A tryptophan on an exposed β-strand marks the binding site on this target, an SCP domain-containing protein from Electrophorus. The binder is a 70-residue minibinder. All structures and binding effects described here are computed, and none has been tested experimentally.

Target sequence: MADEAFKNKFLAIHNEYRKKHGAPALTLNQELCVSAQAWADHLLSTKALQHSNTDNGENLFYAWSSTPKKCTGNEPVDKWYSEIKDYNFSKPGFQPNTGHFTQVVWKSSQEVGVGLATDENTVFVVGQYKPPGNVSNPGYFKDNVLLAGNQINS

Starting binder sequence: EIIIIIEENGITIILKDEKGEEVFSFPSDADEEETFKQFLKVARKKGYSEKEAKEIFMFALSKYRRLFLQ

Predicted complex (target, then binder):
């Protein structure tokens, strides 16, 4: 179950990356945390990595470790953000293996919730976002996934 | 320590000891034989034999399949 330290690190690292990309800071939403936690518990019980049936934006993370240790809140976000290496900013849009990154920095997303479910060696993390990112309509990726080094002007 | 991170389209294997870590990532649809040859080079840096590297690699693939099988 995601504790306050986990949630705070999860939010802080999101907002660090978002600042680099000119996106406003997210805030934690308790309803999204409840929703994300319920889904994380479900994923652990089924041992399946599957998106929920909500209208929220959603990032999923699975890790297995040979030694039991707690996942820190920045670890899933760092992994999601690392997909930036594959994103071609000259051709905005959905691109393979970039959807976690684009949701992390999606400008119009305002709120995030997170759930953490673990047994000793297995971790599932669910992040949920409102409004959802990764909207494929023309112009949306261009307007919401900004190149690093942009600053919010006002 | 062995850490396996799985996402919808990709698998990451981290081999960690007190001297540091080696990180190997590959697409879930990558050619198994070619990918293992590349992973083996990374695993040898951490002192794993070819047999041990194969076991780790196949374990990671089995985790991916289990997470996405219905």
């Amino acid at each position: 179950m995601a504790d306050e330290a986990f949630k705070n690190k999860f939010l802080a690292i999101h907002n660090e990356y978002r600042k680099k990309h000119g996106a406003p800071a997210l805030t934690l939403n308790q309803e999204l945390c409840v929703s994300a936690q319920a889904w994380a518990d479900h994923l652990l019980s089924t041992k399946a990595l599957q998106h929920s049936n909500t209208d929220n934006g959603e990032n999923l993370f699975y890790a297995w470790s040979s030694t039991p240790k707690k996942c820190t809140g920045n670890e899933p976000v760092d992994k999601w953000y690392s997909e930036i290496k594959d994103y071609n900013f000259s051709k905005p849009g959905f691109q393979p293996n970039t959807g976690h990154f684009t949701q992390v920095v999606w400008k119009s997303s305002q709120e995030v919730g997170v759930g953490l479910a673990t047994d000793e060696n297995t971790v599932f993390v669910v992040g949920q976002y409102k409004p959802p990112g990764n909207v494929s309509n023309p112009g949306y990726f261009k307007d919401n996934v900004l190149l690093a080094g942009n600053q919010i002007n006002s | 320590e062995i850490i396996i991170i799985i996402e919808e389209n990709g698998i990451t294997i981290i081999l960690k000891d007190e001297k540091g870590e080696e990180v190997f990532s590959f697409p879930s649809d990558a050619d198994e034989e070619e990918t293992f040859k590349q992973f083996l080079k990374v695993a040898r840096k951490k002192g794993y034999s070819e047999k041990e590297a194969k076991e780790i690699f196949m374990f990671a693939l089995s985790k991916y399949r289990r997470l996405f099988l219905q």

In the starting design, which is the first baseline, binder residues Ile2, Ile4 and Ile6 of the first strand form backbone hydrogen bonds with target Ser66, Trp64 and Tyr62. The binder's second helix lies across target Trp64 and reaches target Leu49.

The first variant has leucine in place of binder Ile3, which grazes target Trp64, Ser65 and Lys69, and tryptophan in place of Ile6, which rests on target Tyr62. In the model, the pair appears strongly detrimental to binding. Leu3 meets target Ser65 and Trp6 spreads over Tyr62, Ala63 and Trp64, but binder Glu1, Lys63 and Leu67 each lose a contact. The bulky indole may displace its neighbors, although neither substitution is tested alone.

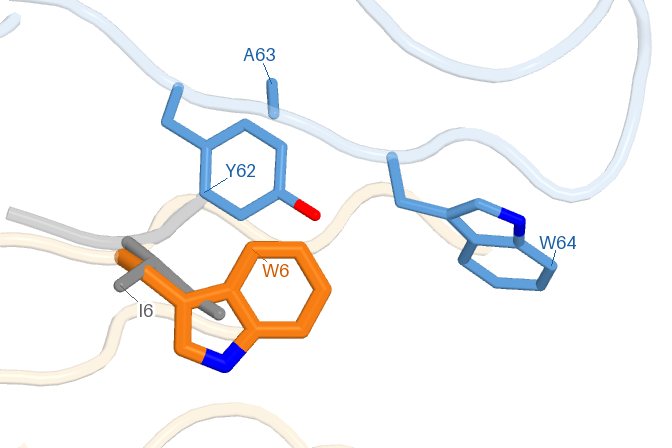
Tryptophan in place of Ile6 beside target Tyr62, Ala63 and Trp64, with the old side chain gray, the new one orange and target residues blue. Throughout, dashed lines are the polar contacts of just the one model drawn; the description keeps to bonds found in a majority of the models.

Phenylalanine in place of Ile6, over target Tyr62, is next paired with isoleucine in place of Leu67, a helix residue nestled among target Ala48, Leu49, Tyr62 and Phe124. Basically, these substitutions push predicted binding downward. Phe6 keeps the old contacts, whereas Ile67 loses Phe124 and a backbone hydrogen bond to Leu49, suggesting that a β-branched side chain fits this patch less well.

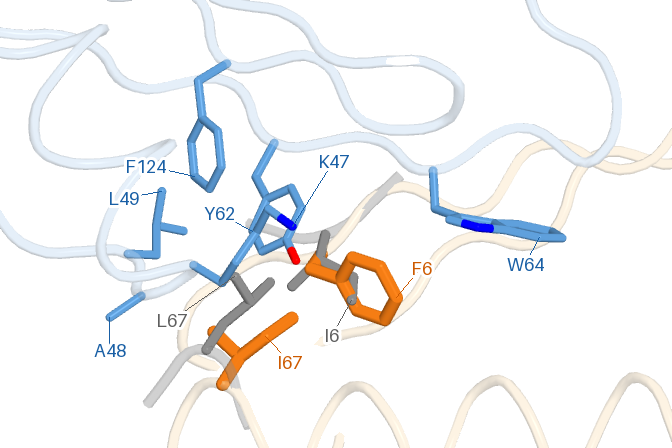
Isoleucine in place of Leu67 and phenylalanine in place of Ile6, with target Leu49, Tyr62 and Phe124.

Valine in place of binder Glu8 alters a loop residue with no stable target contact. Judged against the baseline, it confers greatly diminished predicted binding. The variant cannot be placed reliably on the target, and the contacts do not explain why.

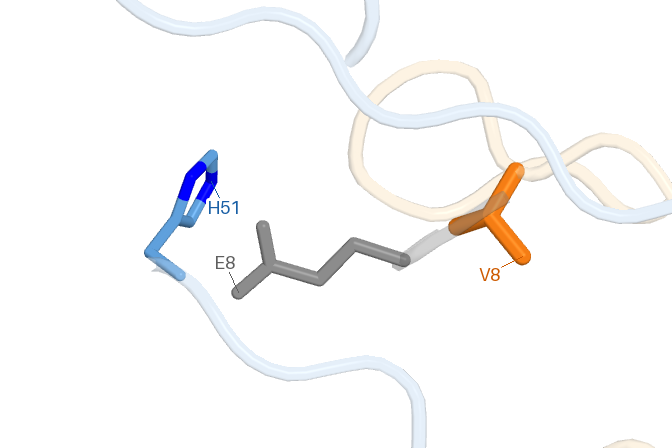
Valine in place of Glu8, overlaid on the earlier pose near target His51.

Glutamine in place of the same Glu8 comes with asparagine in place of binder Lys63, which leans on target Trp64. For this pair, modeled binding stays about where it was. Gln8 makes no lasting contact and Asn63 only brushes target Tyr62, so both the charge at position 8 and the lysine's packing seem dispensable.

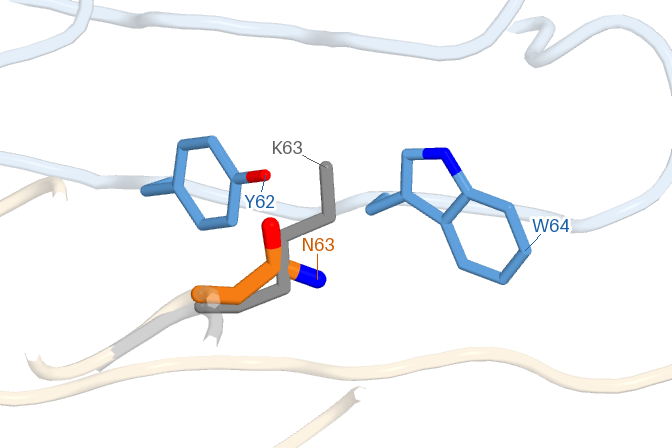
Asparagine in place of Lys63, with target Tyr62 and Trp64.

Leucine in place of binder Ile4 changes the residue that meets target Trp64 through both backbone and side chain. The computed result is tighter binding. Leu4 makes the same contacts, so they do not explain the gain, though moving the branch one carbon outward may improve the fit against the indole. Leu4 joins the baseline.

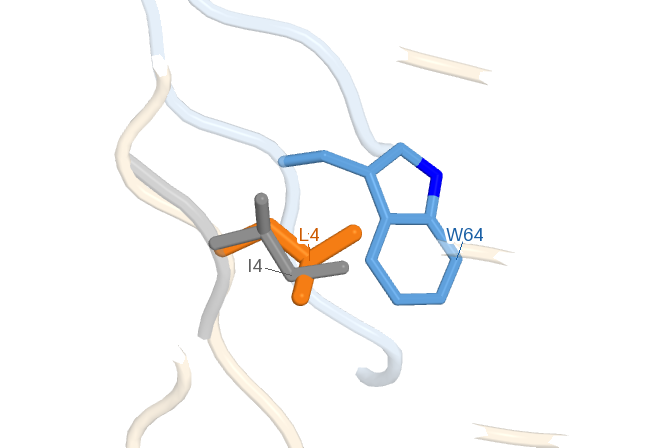
Leucine in place of Ile4, beside target Trp64.

Valine in place of binder Ile2, which touches target Trp64 and pairs with Ser66, is combined with valine in place of the loop's Glu8. Relative to the baseline, this makes the predicted interaction much weaker. No dependable binding arrangement emerges, as happens with Val8 alone.

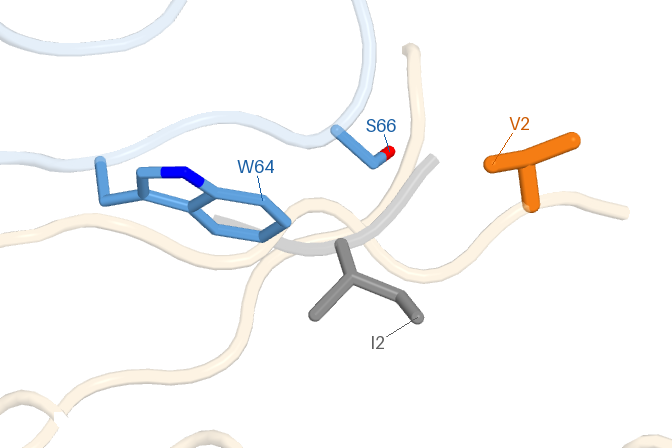
Valine in place of Ile2, overlaid on the earlier pose with target Trp64 and Ser66.

Another variant carries only valine in place of Ile2, at the same contact with target Trp64 and Ser66. It appears inconsequential for predicted binding. Val2 preserves the packing and backbone bonds, and binder Glu7 gains a hydrogen bond to target His100. This points to Val8 as the cause of the preceding loss, perhaps because the loop accommodates polar glutamate or glutamine better than a hydrophobic, β-branched residue. The baseline keeps Ile2.

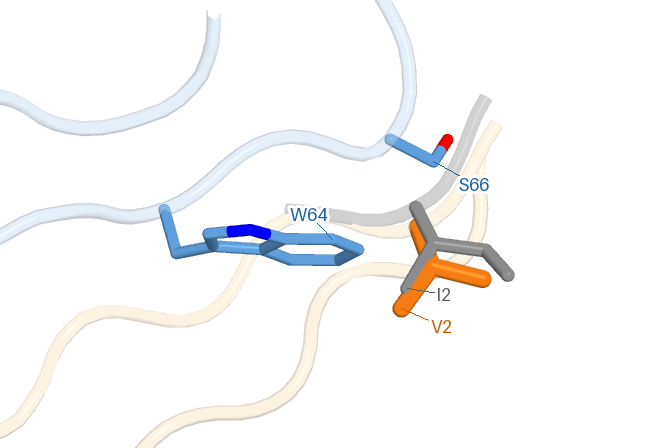
Valine in place of Ile2, with target Trp64 and Ser66.

Threonine in place of binder Leu67 puts a smaller, polar residue against target Ala48, Leu49, Tyr62 and Phe124. In essence, it pushes predicted binding sharply downward. Like isoleucine, Thr67 loses Phe124 and the backbone bond to Leu49, and binder Arg66 also leaves target Lys47. Threonine is probably too short and too polar to fill this hydrophobic patch.

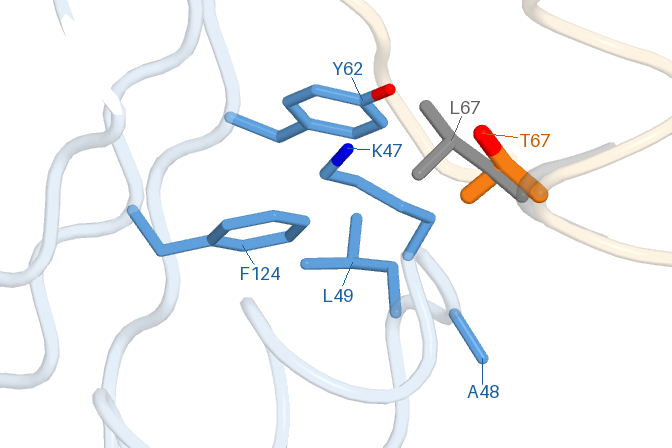
Threonine in place of Leu67, among target Ala48, Leu49, Tyr62 and Phe124.

Methionine in place of Leu67, in the same patch, is paired with arginine in place of Lys63, which lies on target Trp64. Against the baseline, they confer much diminished binding in the model. Met67 reaches all of leucine's partners but lacks the backbone bond to Leu49. Arg63 only skims target Tyr62 and Trp64, and binder Arg66 again loses target Lys47. Hydrophobicity without leucine's shape may be insufficient, though the arginine could share responsibility.

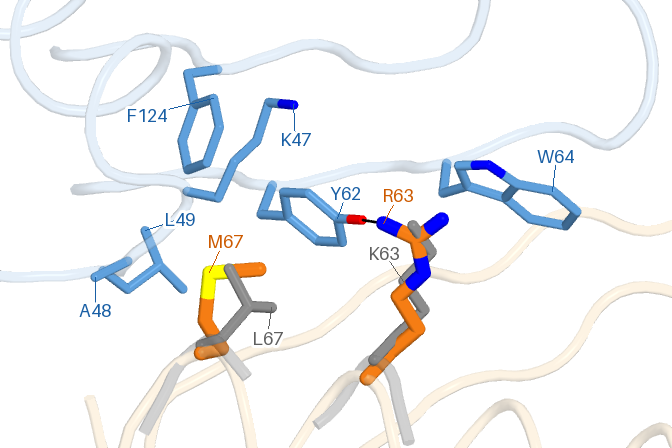
Methionine in place of Leu67 and arginine in place of Lys63, with target Leu49, Tyr62, Trp64 and Phe124.

Glycine in place of binder Glu1 removes the side chain of a residue that hydrogen-bonds to target Ser65 and Thr67 and forms a salt bridge with Lys69. Here predicted binding goes far down. The binder has no reliable placement, possibly because a flexible glycine cannot secure the end of the paired strand.

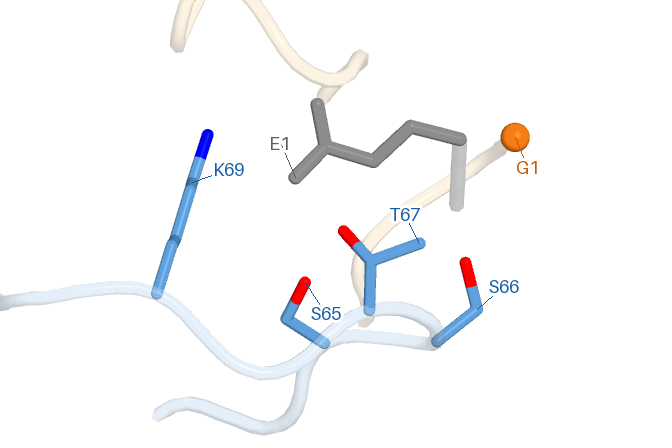
Glycine in place of Glu1, overlaid on the earlier pose with target Ser65, Thr67 and Lys69.

Aspartate in place of Glu1 shortens the partner of target Lys69, while glutamine in place of Leu4 makes the partner of target Trp64 polar. The computation gives far weaker binding. The binder shifts, neither new residue holds a steady contact, and binder Asn9 comes away from target Asn97. Loss of hydrophobic packing against Trp64 is a plausible cause.

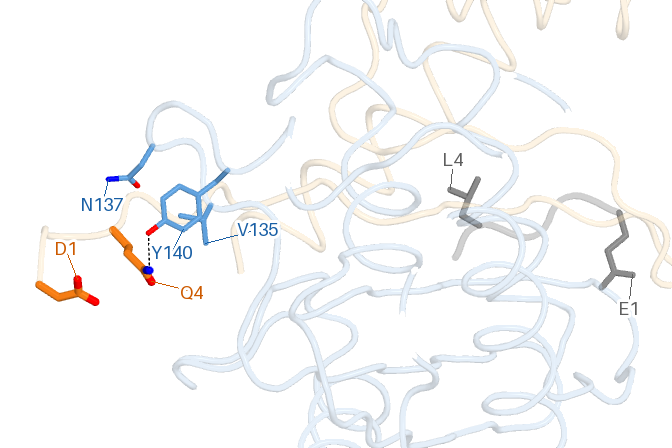
Aspartate in place of Glu1 and glutamine in place of Leu4, with the old binder overlaid on the new pose near target Val135, Asn137 and Tyr140.

Lysine in place of binder Phe68 exchanges a ring that covers target Leu49 for a charged chain. Relative to the baseline, it makes the modeled interaction much weaker. Lys68 hardly reaches Leu49, and binder Asn9 and Arg66 lose their contacts with target Asn97 and Lys47, respectively. The ring probably helps seat the helix end on this nonpolar surface.

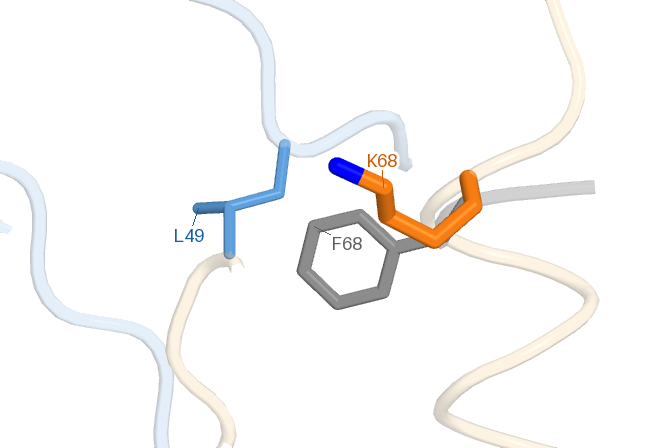
Lysine in place of Phe68, beside target Leu49.

Asparagine in place of binder Glu7 accompanies lysine in place of Phe59. Glu7 forms a salt bridge with target Lys79 but sits near the like-charged Glu83, and Phe59 lies against target Trp64. The combination appears beneficial to predicted binding. Asn7 lightly touches target Leu49, Glu83 and His100, Lys59 still contacts Trp64, and binder Thr12 gains a hydrogen bond to Lys79. That bond may compensate for the lost salt bridge, but neither substitution can be credited separately. Both enter the baseline.

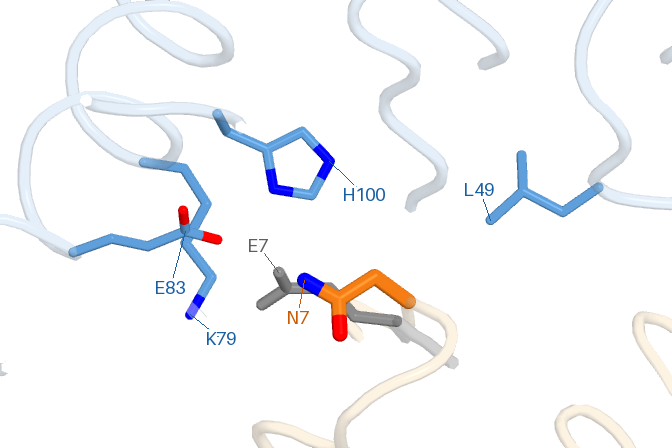
Asparagine in place of Glu7, with target Leu49, Lys79, Glu83 and His100.

Aspartate in place of binder Asn7 returns a negative charge to the residue grazing target Glu83 and His100. Basically, it moves predicted binding in neither direction. Asp7 rests against His100 close to Glu83, and the hydrogen bonds from binder Asn9 and Thr12 disappear. Neither charge relief nor the Thr12 bond therefore seems enough to explain the preceding gain. Asn7 is retained.

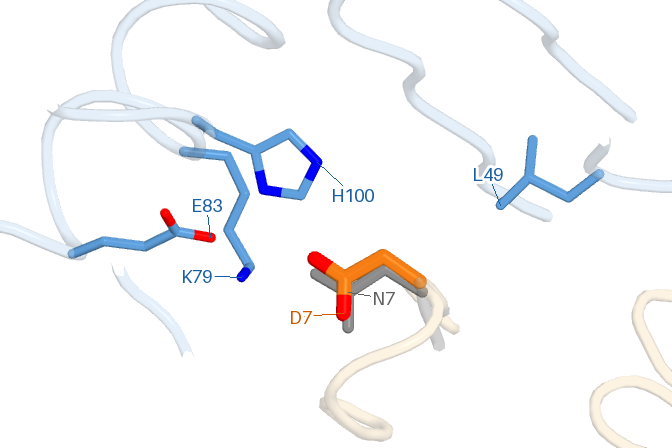
Aspartate in place of Asn7, with target Lys79, Glu83 and His100.

Glutamine in place of binder Asn9, which touches and hydrogen-bonds to target Asn97, is joined by glutamine in place of Leu67 in the hydrophobic patch. Judged against the baseline, they confer greatly reduced predicted binding. Gln9 still touches Asn97 but without the bond, and Gln67 keeps only target Ala48 and Tyr62. Position 67 is the likelier cause, since the previous variant loses the Asn9 bond without evident cost.

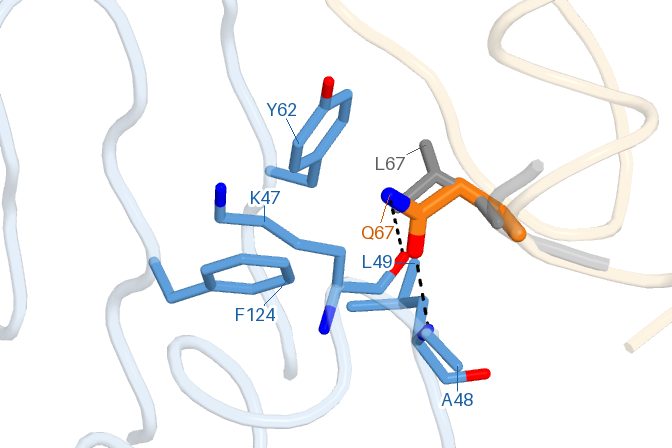
Glutamine in place of Leu67, among target Ala48, Leu49, Tyr62 and Phe124.

Lysine in place of binder Leu4 introduces a charge where the strand meets target Trp64. With it, computed binding drops steeply. No trustworthy arrangement of the complex is found. Together with the glutamine variant, this suggests that position 4 needs a nonpolar side chain.

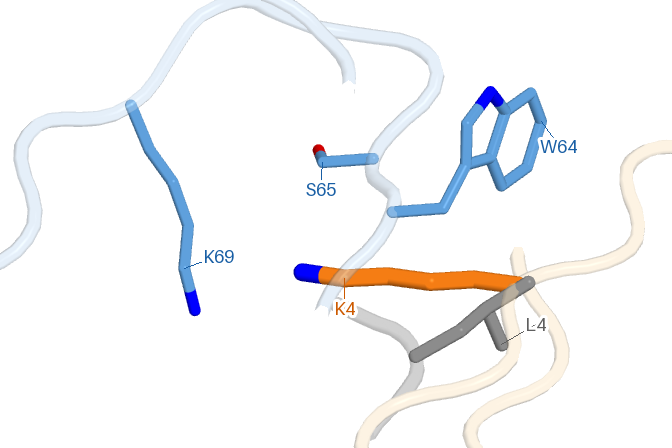
Lysine in place of Leu4, with target Trp64, Ser65 and Lys69.

Aspartate in place of Glu1, the partner of target Ser65, Thr67 and Lys69, is then made alone. Computed binding is essentially unaltered. Asp1 touches and hydrogen-bonds to Thr67 only, so a polar contact here seems to suffice without the salt bridge. This also implicates Gln4 in the earlier double substitution. Glu1 stays in the baseline.

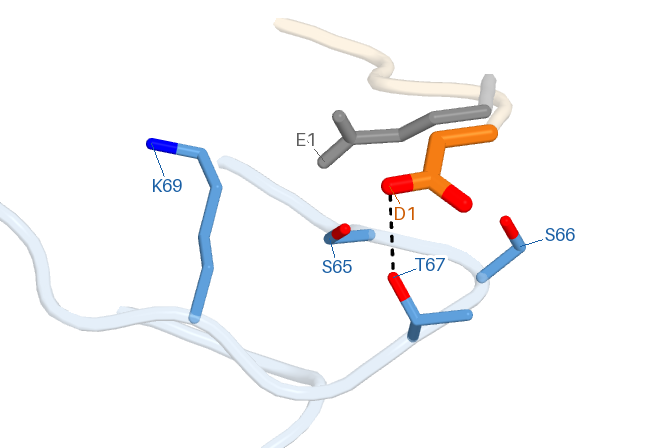
Aspartate in place of Glu1, with target Ser65, Thr67 and Lys69.

Valine in place of Ile2 recurs on the current baseline, where the isoleucine holds target Ser66 through its backbone. It makes the predicted interaction neither stronger nor weaker. Val2 keeps those bonds and adds contact with target Trp64, suggesting that backbone pairing matters more here than the choice between these two side chains. Ile2 is again kept.

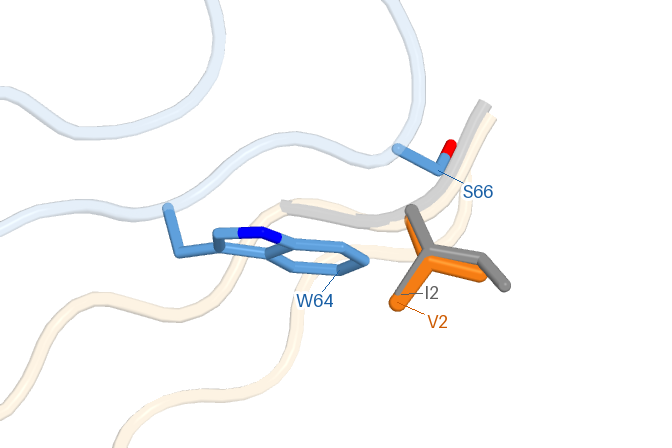
Valine in place of Ile2, beside target Trp64 and Ser66.

Isoleucine in place of Leu4 and leucine in place of Lys63 alter two binder residues lying against target Trp64. Together they appear inconsequential for modeled binding. Both new residues contact Trp64, and binder Asn7 settles against target His100. Leu63 may offset the return to isoleucine, but its effect is not isolated, and the baseline is unchanged.

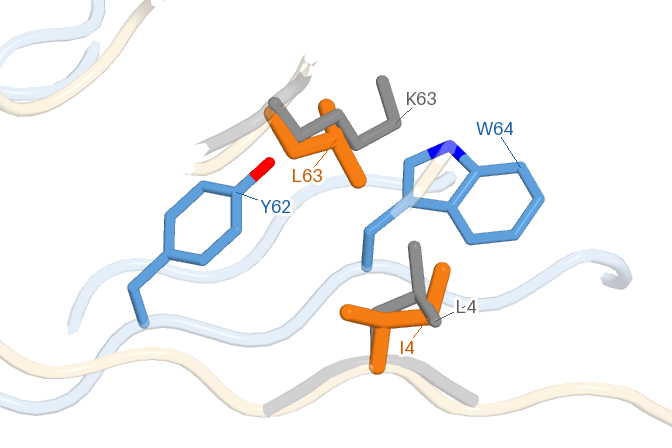
Isoleucine in place of Leu4 and leucine in place of Lys63, with target Tyr62 and Trp64.

The best design overall carries leucine in place of Ile4, asparagine in place of Glu7 and lysine in place of Phe59. It is predicted to bind far better than the starting design, and its interface is modeled with confidence.

Final binder sequence: EIILIINENGITIILKDEKGEEVFSFPSDADEEETFKQFLKVARKKGYSEKEAKEIFMKALSKYRRLFLQ

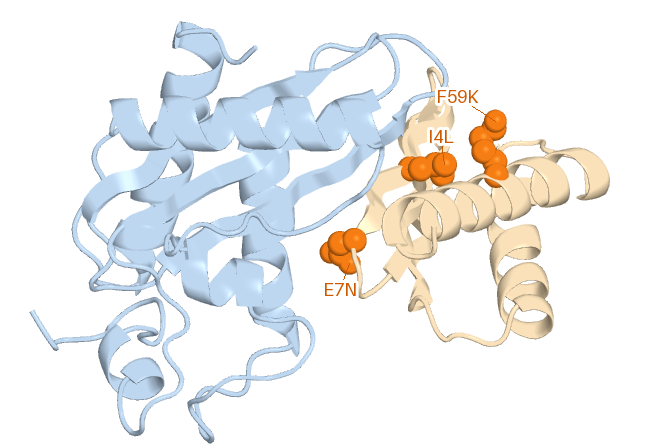
The whole final complex, with the target pale blue, the binder pale orange and the side chains that differ from the start as orange spheres.

For this target, the predictions favor a binder strand that pairs through positions 2, 4 and 6 with target Ser66, Trp64 and Tyr62 and carries aliphatic side chains. Position 2 accepts isoleucine or valine, position 4 prefers leucine to isoleucine and fares poorly with lysine or glutamine, and position 6 is safest as isoleucine, although aromatics there are seen only in double substitutions. Glutamate or aspartate suits position 1, whereas glycine there and valine at loop position 8 are best avoided.

On the helix, the predictions favor Phe68 over target Leu49 and Leu67 in the patch formed by target Ala48, Leu49, Tyr62 and Phe124. Every variant that replaces Leu67 loses its backbone bond to Leu49 and is predicted to bind more weakly. Binder position 63 seems more permissive, and Asn7 with Lys59 is favored as a pair. Polar or charged side chains are best kept away from positions 4, 67 and 68, which appear to carry the hydrophobic core of the interface.